Mutational analysis of a minibinder against an MPN domain-containing protein

The starting design is a helical minibinder of 66 residues, modelled against an MPN domain-containing protein from Candidatus Verstraetearchaeota. All structures and binding outcomes reported here come from computation, and none from experiment.

Target sequence: MFKQVQISRDALEAFLEMCREMYPNENIMLIRGKIKGDKAVVSEFLIPPFSTYGKGFSGFSTHMIPFDLSIIGVAHSHPSGNASPSTEDLNYFYGRLMIIAGWPYAERDIRAYNSKGERLDITIL

Starting binder sequence: MTREEVVEQQIRQARALLRAFARRNGVSPEEAERMEREAERLYRATGGEGLTFSRSSLREILEEVQ

Folding the sequences together gives this model.
């Protein structure tokens, strides 16, 4: 079980900017990355294709995510400012990693969780 | 959400991604706007089933608008 998440500054800034652009609506992205031993290394956040939308979480269906081993999770924003996962977030957990950013979407407002809902440490590269 | 609503959301996301890329890489405002229009065209033409947006695809979009 990996214990930390490494995110490039370029990827982080792009994600947070998208969260700000979508405010007050929720922003939902796919996480591209790799699991390397004790770490998840996030390389970028991807715009989900229309095929992933449906009656799932916020109109987003995780079972429609294309098969791609480089997609390791889902990231989304909480306009409320609370970066803790809801029961619904955990029920619709996808992959190995969940990332949540809470308004106002500063670097300190991002959190990462594993499939058990346990918080992971984040290192910005 | 309807297909139209998803496509508008995707376009907002793509424009934000491109603006962040432009700021960090010194891309001119005119170049960034051309990239944004091409991304918008792609998402509308494909009905939201366009290519996954990544850093490598940004170069391709820039080349298509040159």
């Amino acid at each position: 079980m990996f214990k930390q998440v490494q995110i490039s500054r370029d990827a982080l800034e792009a994600f947070l900017e998208m969260c700000r652009e979508m405010y007050p609506n929720e922003n939902i992205m796919l996480i591209r990355g790799k699991i390397k031993g004790d770490k998840a290394v996030v390389s970028e956040f991807l715009i989900p294709p229309f095929s992933t939308y449906g009656k799932g979480f916020s109109g987003f269906s995780t079972h429609m995510i294309p098969f791609d081993l480089s997609i390791i999770g889902v990231a989304h924003s909480h306009p409320s400012g609370n970066a803790s996962p809801s029961t619904e977030d955990l029920n619709y957990f996808y992959g190995r990693l969940m990332i949540i950013a809470g308004w106002p979407y500063a670097e300190r407002d991002i959190r990462a969780y594993n499939s058990k809902g346990e918080r992971l440490d984040i290192t910005i590269l | 959400m309807t297909r139209e609503e998803v496509v508008e959301q995707q376009i907002r996301q793509a424009r934000a991604l491109l603006r962040a890329f432009a700021r960090r890489n010194g891309v001119s405002p005119e170049e960034a706007e051309r990239m944004e229009r091409e991304a918008e065209r792609l998402y509308r033409a494909t009905g939201g089933e366009g290519l996954t947006f990544s850093r490598s695809s940004l170069r391709e979009i820039l080349e298509e608008v040159q």

The binder's first helix runs across the target, meeting F50 and Y53 at one end, the hydrophobic M18, M22 and I47 in the middle, and the acidic D10, E17 and E21 along a target helix. A second binder segment, from loop residue G48 to R55 in the third helix, follows the target's strand and loop from E44 to S51. Each variant is made from the running best, initially this design, and compared with it.

Variant 1 is A16->F. Binder A16, in the first helix, rests against target E17, M18 and E21. The predicted effect is neutral, and the mutation is not kept. The phenylalanine touches the same three residues and binder L17 reaches target I47, but binder R19 and R23 lose their salt bridges to target E21 and E17. The ring seems to find room, with gains and losses that roughly cancel.

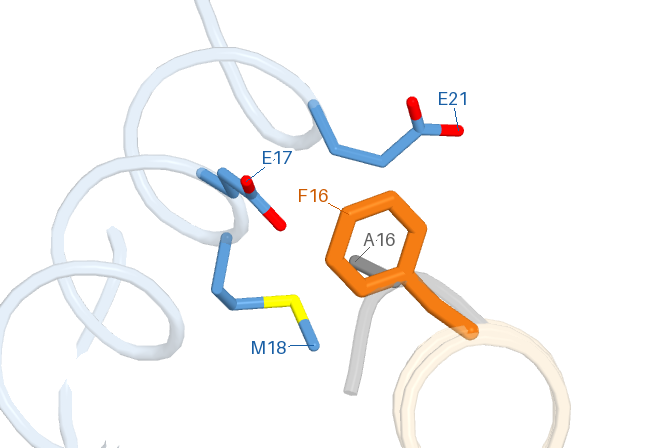
A16->F is shown beside target E17, M18 and E21, with the old side chain in gray, the new one in orange and target residues in blue. Throughout, dashed lines are the polar contacts of just the one model drawn; the text follows the consensus of the predictions, so the two can differ.

Variant 2 is E49->Q. This binder loop glutamate lies against target F50 and S51 and hydrogen-bonds to the S51 backbone. The predicted effect is strongly negative, and no reliable placement of the binder emerges. Glutamine preserves the shape of glutamate while removing its charge, so the carboxylate may matter here, although there are no trustworthy new contacts to show how.

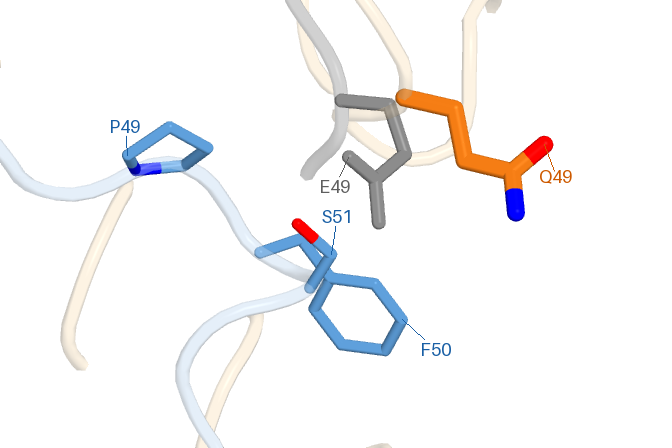
E49->Q is shown with target P49, F50 and S51.

Variant 3 is Q9->E/R19->Y, both in the first helix. Binder Q9 touches target M22 and hydrogen-bonds to target Y53, while binder R19 forms a salt bridge with target E21. The pair has a large negative predicted effect and leaves the binding mode uncertain. One mutation puts a negative charge beside a methionine, and the other removes a positive charge facing an acidic helix. Either could be costly, and the variant cannot separate them.

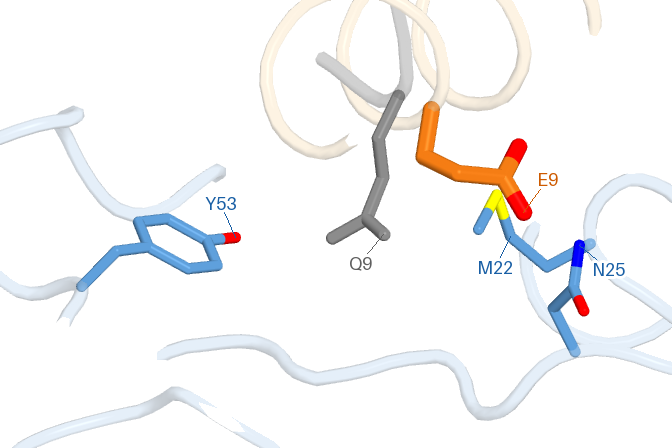
Q9->E is shown near target M22, N25 and Y53, with the variant laid onto the earlier design's pose.

Variant 4, E49->I, returns to the binder glutamate that contacts target F50 and S51. Here too the predicted effect is strongly negative, with no dependable model of the complex. Since neither a similar polar side chain nor a hydrophobic one replaces it, the glutamate plausibly contributes something specific, either to the interface or to the shape of the binder's loop.

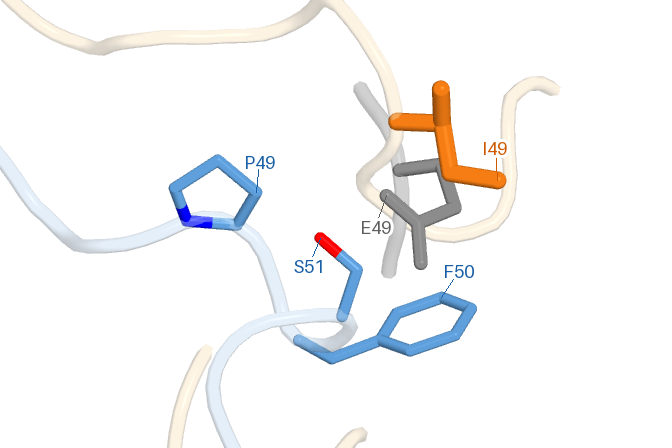
E49->I is shown with target P49, F50 and S51.

Variant 5 is R24->S/T52->Y. Binder R24, late in the first helix, forms a salt bridge with target D10, and binder T52, in the loop, touches target L46. The predicted effect is negligible, so the starting design remains the running best. The serine hydrogen-bonds to D10, and the tyrosine extends from L46 to target P49, P66 and I71. Its wider coverage may offset the lost salt bridge, or neither change may matter much. Binder E49 also loses contact with target S51, which suggests that this hydrogen bond alone does not explain the sensitivity of position 49.

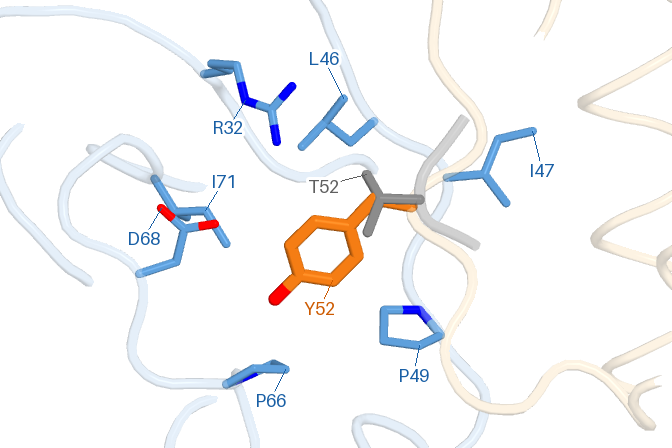
T52->Y is shown among target residues including L46, P49, P66 and I71.

Variant 6 is Q13->L. Binder Q13, midway along the first helix, sits against target M22 and I47 and hydrogen-bonds to target N27 and the backbone of I28. The predicted effect is strongly positive, and this variant becomes the running best. Leucine gives up both hydrogen bonds but keeps M22 and I47 and adds target M18. The likely reason is that a pocket lined by two methionines and an isoleucine suits a compact nonpolar side chain better than an amide, which must shed water to enter. Elsewhere, binder R19 gains a salt bridge with target E17 and binder S54 a hydrogen bond to target E44, while binder Q9 loses its bond to target Y53.

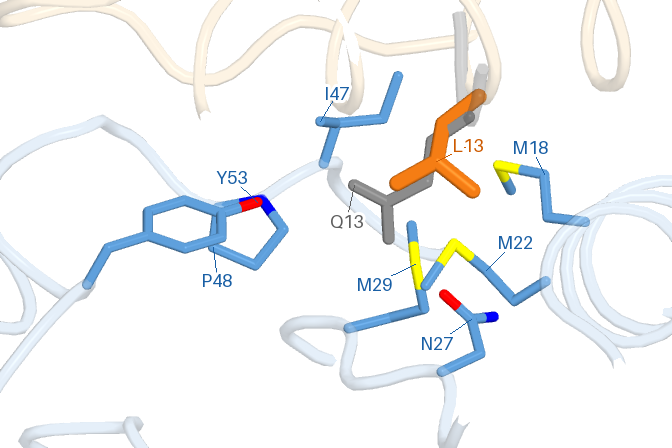
Q13->L is shown among target residues including M18, M22, N27 and I47.

Variant 7 is Q9->M. In the running best, binder Q9 touches only target M22. The predicted effect is essentially neutral, and the mutation is set aside. Methionine lies against both M22 and target Y53, a chemically reasonable match, but the extra contact brings no clear advantage in this background.

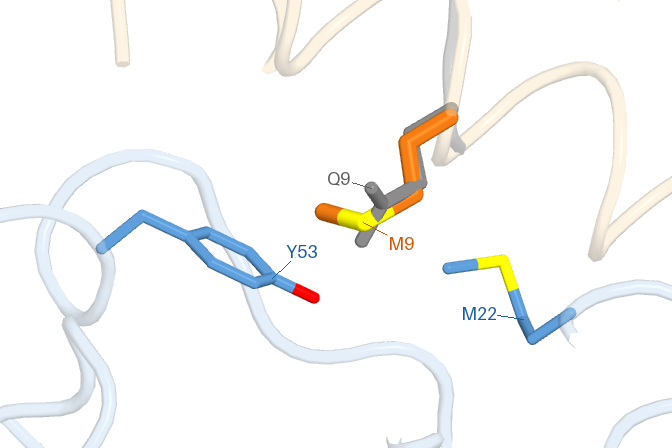
Q9->M is shown with target M22 and Y53.

Variant 8 is T52->V, at the binder loop threonine that rests on target L46. The result is a negative predicted effect. Valine still touches L46, while binder R19, some way off, loses its salt bridge with target E17. The mutation swaps a hydroxyl for a methyl without reaching any new target surface, unlike the earlier tyrosine. The local contacts do not account for the decline.

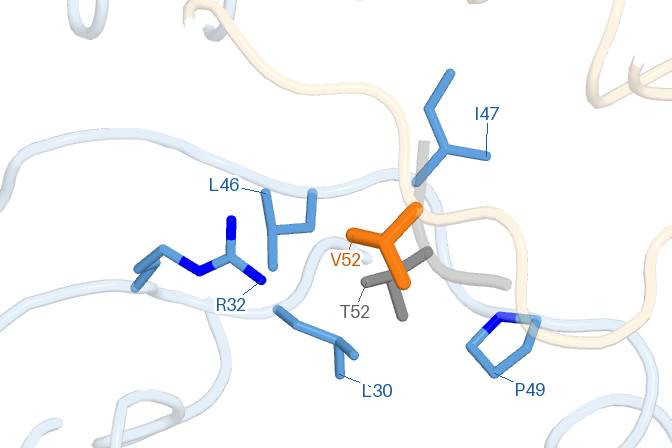
T52->V is shown near target residues including R32, L46, I47 and P49.

Variant 9 is R12->W/L13->F. Binder R12 forms a salt bridge with target E21 and hydrogen-bonds to its backbone, and binder L13 occupies the pocket of target M18, M22 and I47. The predicted effect is strongly negative, and the binder can no longer be placed with confidence. Two adjacent aromatic rings may crowd the center of the interface, and a charge pair is removed as well, so neither mutation can be singled out.

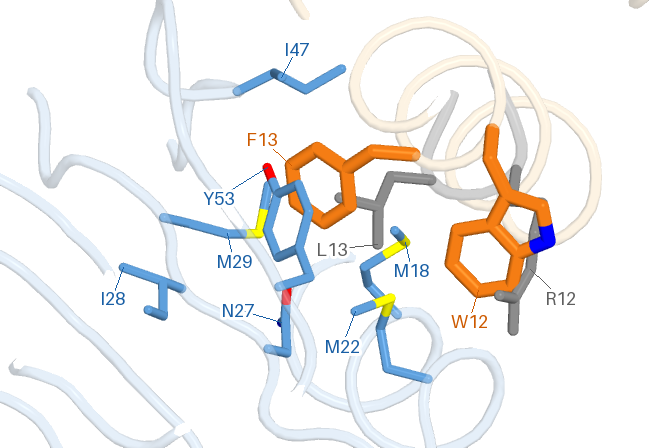
R12->W/L13->F is shown near target residues including M18, M22, N27 and I47.

Variant 10 is L13->Y/R55->Y. Binder L13 contacts target M18, M22 and I47, while binder R55 forms a salt bridge with target D10 and a backbone hydrogen bond to target E44. Together the mutations have a large negative predicted effect. Binder Y13 loses M22, reaches target M29 and P48, and hydrogen-bonds to target N27 and the I28 backbone, as the original glutamine did. Binder Y55 touches D10 but retains neither polar interaction. Binder A16 and L17 also lose contacts with the target helix, suggesting that the larger ring at position 13 shifts the binder. Both aromatic substitutions there fare poorly, although each comes with a second mutation.

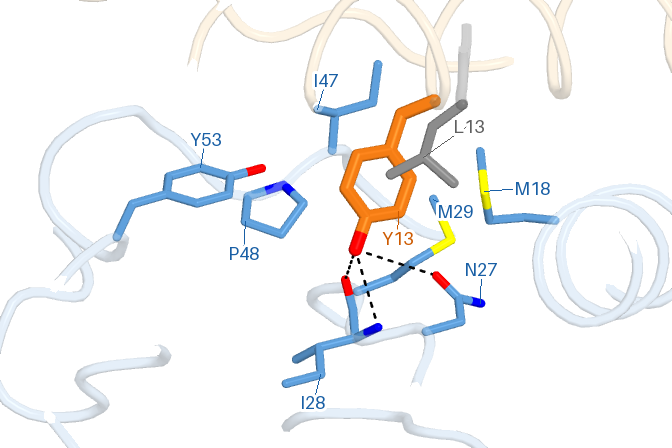
L13->Y is shown among target residues including M18, N27, I28, M29, I47 and P48.

Variant 11 is A16->V, at the binder alanine facing target E17, M18 and E21. The predicted effect is negative. Valine retains these neighbors, but binder R19 loses its salt bridges to both E17 and E21. Phenylalanine also disrupted nearby salt bridges, though without a net penalty in the starting design. Added bulk here may therefore disturb the charge pairs, and valine's poor suitability for helices could add a cost of its own.

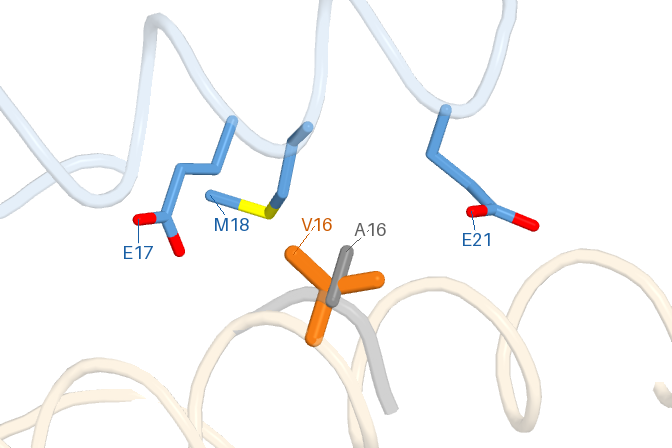
A16->V is shown with target E17, M18 and E21.

Variant 12 is L17->M/R55->L. Binder L17 touches target M18, and binder R55 pairs with target D10 while its backbone bonds to target E44. The predicted effect is positive, making this the running best. Binder M17 spans target M18 and I47, extending the hydrophobic cluster around binder L13. Binder L55 keeps the backbone bond and lies against target D10, A11 and E44. Improved packing at either site could explain the gain, and the salt bridge from position 55 appears dispensable, perhaps because binder R24 still pairs with D10.

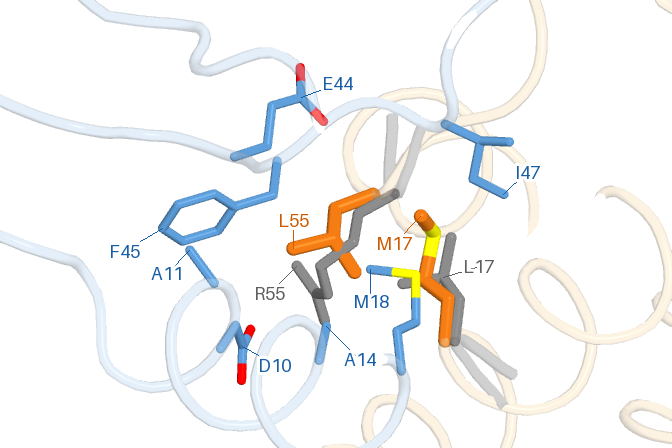
L17->M/R55->L is shown among target residues including D10, A11, M18, E44 and I47.

Variant 13 is R3->A/R19->M. Binder R3, near the start of the first helix, lies against target F50, and binder R19 forms salt bridges with target E17 and E21. A strongly negative predicted effect follows, with no convincing bound arrangement. Alanine is probably too short to cover F50, and methionine cannot pair with glutamates. Both variants that replace R19 fare badly, which points to a role for its charge, though neither tests it alone.

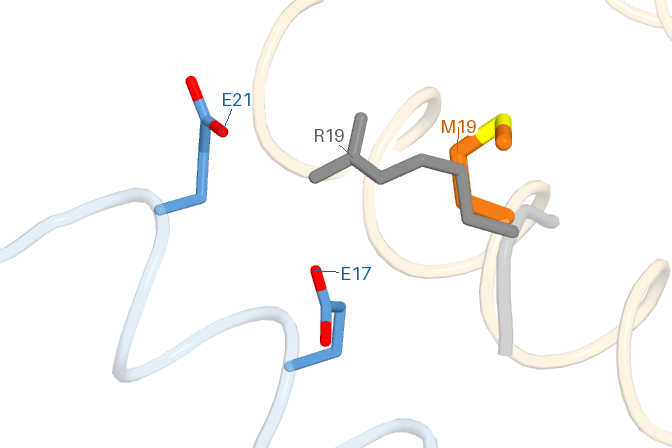
R19->M is shown with target E17 and E21.

Variant 14 is R24->Q/N25->K, at the end of the first helix. Binder R24 lies against target R9, D10 and E13 and forms a salt bridge with D10, which binder N25 only grazes. The predicted effect is negative by a wide margin. The glutamine hydrogen-bonds to target E13 and the D10 backbone, and the lysine takes over the salt bridge. Meanwhile, binder L55 loses its backbone bond to target E44. Moving the charge along by one residue may unsettle the neighboring segment. Loss of arginine alone is a doubtful explanation, since the earlier variant containing R24->S was neutral.

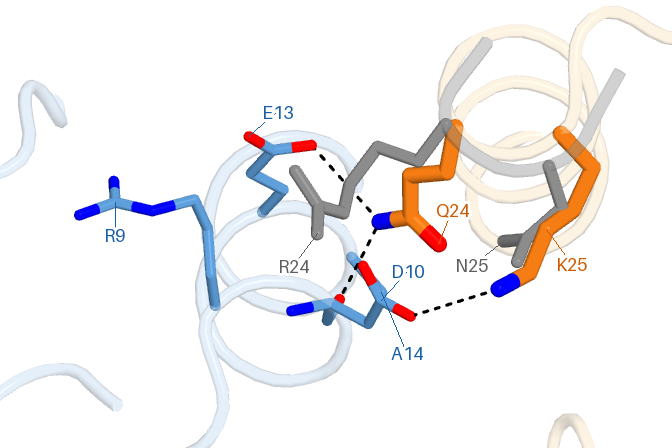
R24->Q/N25->K is shown with target R9, D10, E13 and A14.

Variant 15 is E4->R/S28->D. Neither binder E4, in the first helix, nor binder S28, in the following loop, makes a persistent contact with the target. There is no appreciable predicted effect, and the pair is not carried forward. The replacements also stay clear of the target, which probably explains why these changes in charge are tolerated.

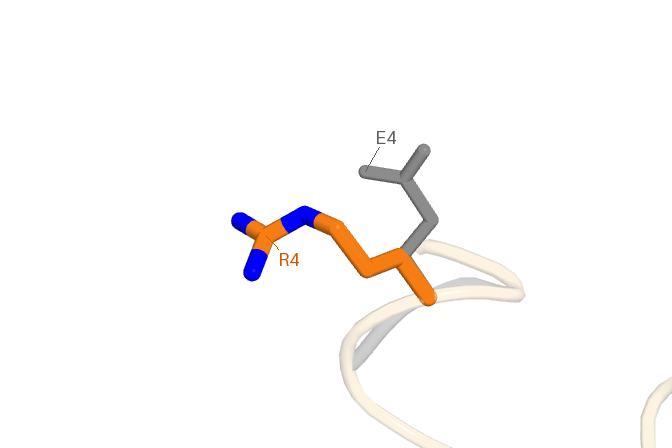
E4->R is shown, with no target residue close enough to be drawn.

Variant 16 is Q9->M/L55->Q. Binder Q9 touches target M22, and binder L55 contacts target D10, A11 and E44, the last also through a backbone hydrogen bond. The predicted effect is positive, and both mutations are kept. Binder M9 again adds target Y53. Binder Q55 trades A11 and E44 for target A14, stays against D10 and hydrogen-bonds to its backbone. Binder T52 and S54 gain packing against target P49 and E44, respectively. Because Q9->M alone was neutral, the glutamine may contribute more, its amide suiting this partly polar site, but that earlier test used a different background.

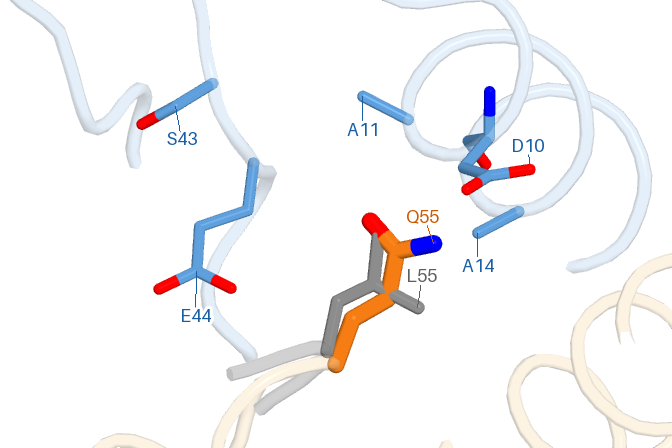
L55->Q is shown among target residues including D10, A11, A14 and E44.

The best design overall is variant 16, which differs from the start by Q9->M/Q13->L/L17->M/R55->Q. Its modelled interface is confident, and the combined predicted effect on binding is strongly positive.

Final binder sequence: MTREEVVEMQIRLARAMLRAFARRNGVSPEEAERMEREAERLYRATGGEGLTFSQSSLREILEEVQ

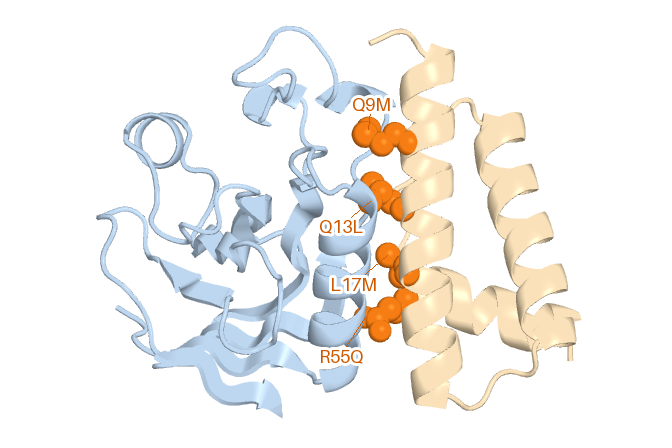
The whole final complex is shown with the target in pale blue, the binder in pale orange and the side chains that differ from the start as orange spheres.

For this target, the predictions favor a nonpolar center of moderate bulk against target M18, M22 and I47. Leucine at binder position 13 has the clearest support, and methionines at 9 and 17 extend the patch, though their benefits appear only in double mutants. Around this center, the favored design keeps binder arginines 12, 19, 23 and 24 facing target E21, E17 and D10, a small alanine at 16, and binder R3 and V6 against target F50. In the second segment, the predictions favor glutamate at binder position 49, threonine over valine at 52, and an uncharged glutamine at 55, alongside backbone hydrogen bonds to target E44, I47 and F50. They argue against replacing binder E49 or placing valine at 16 and, on the weaker evidence of paired mutations, against aromatic rings at 13, removing binder R19, or shifting the positive charge from 24 to 25.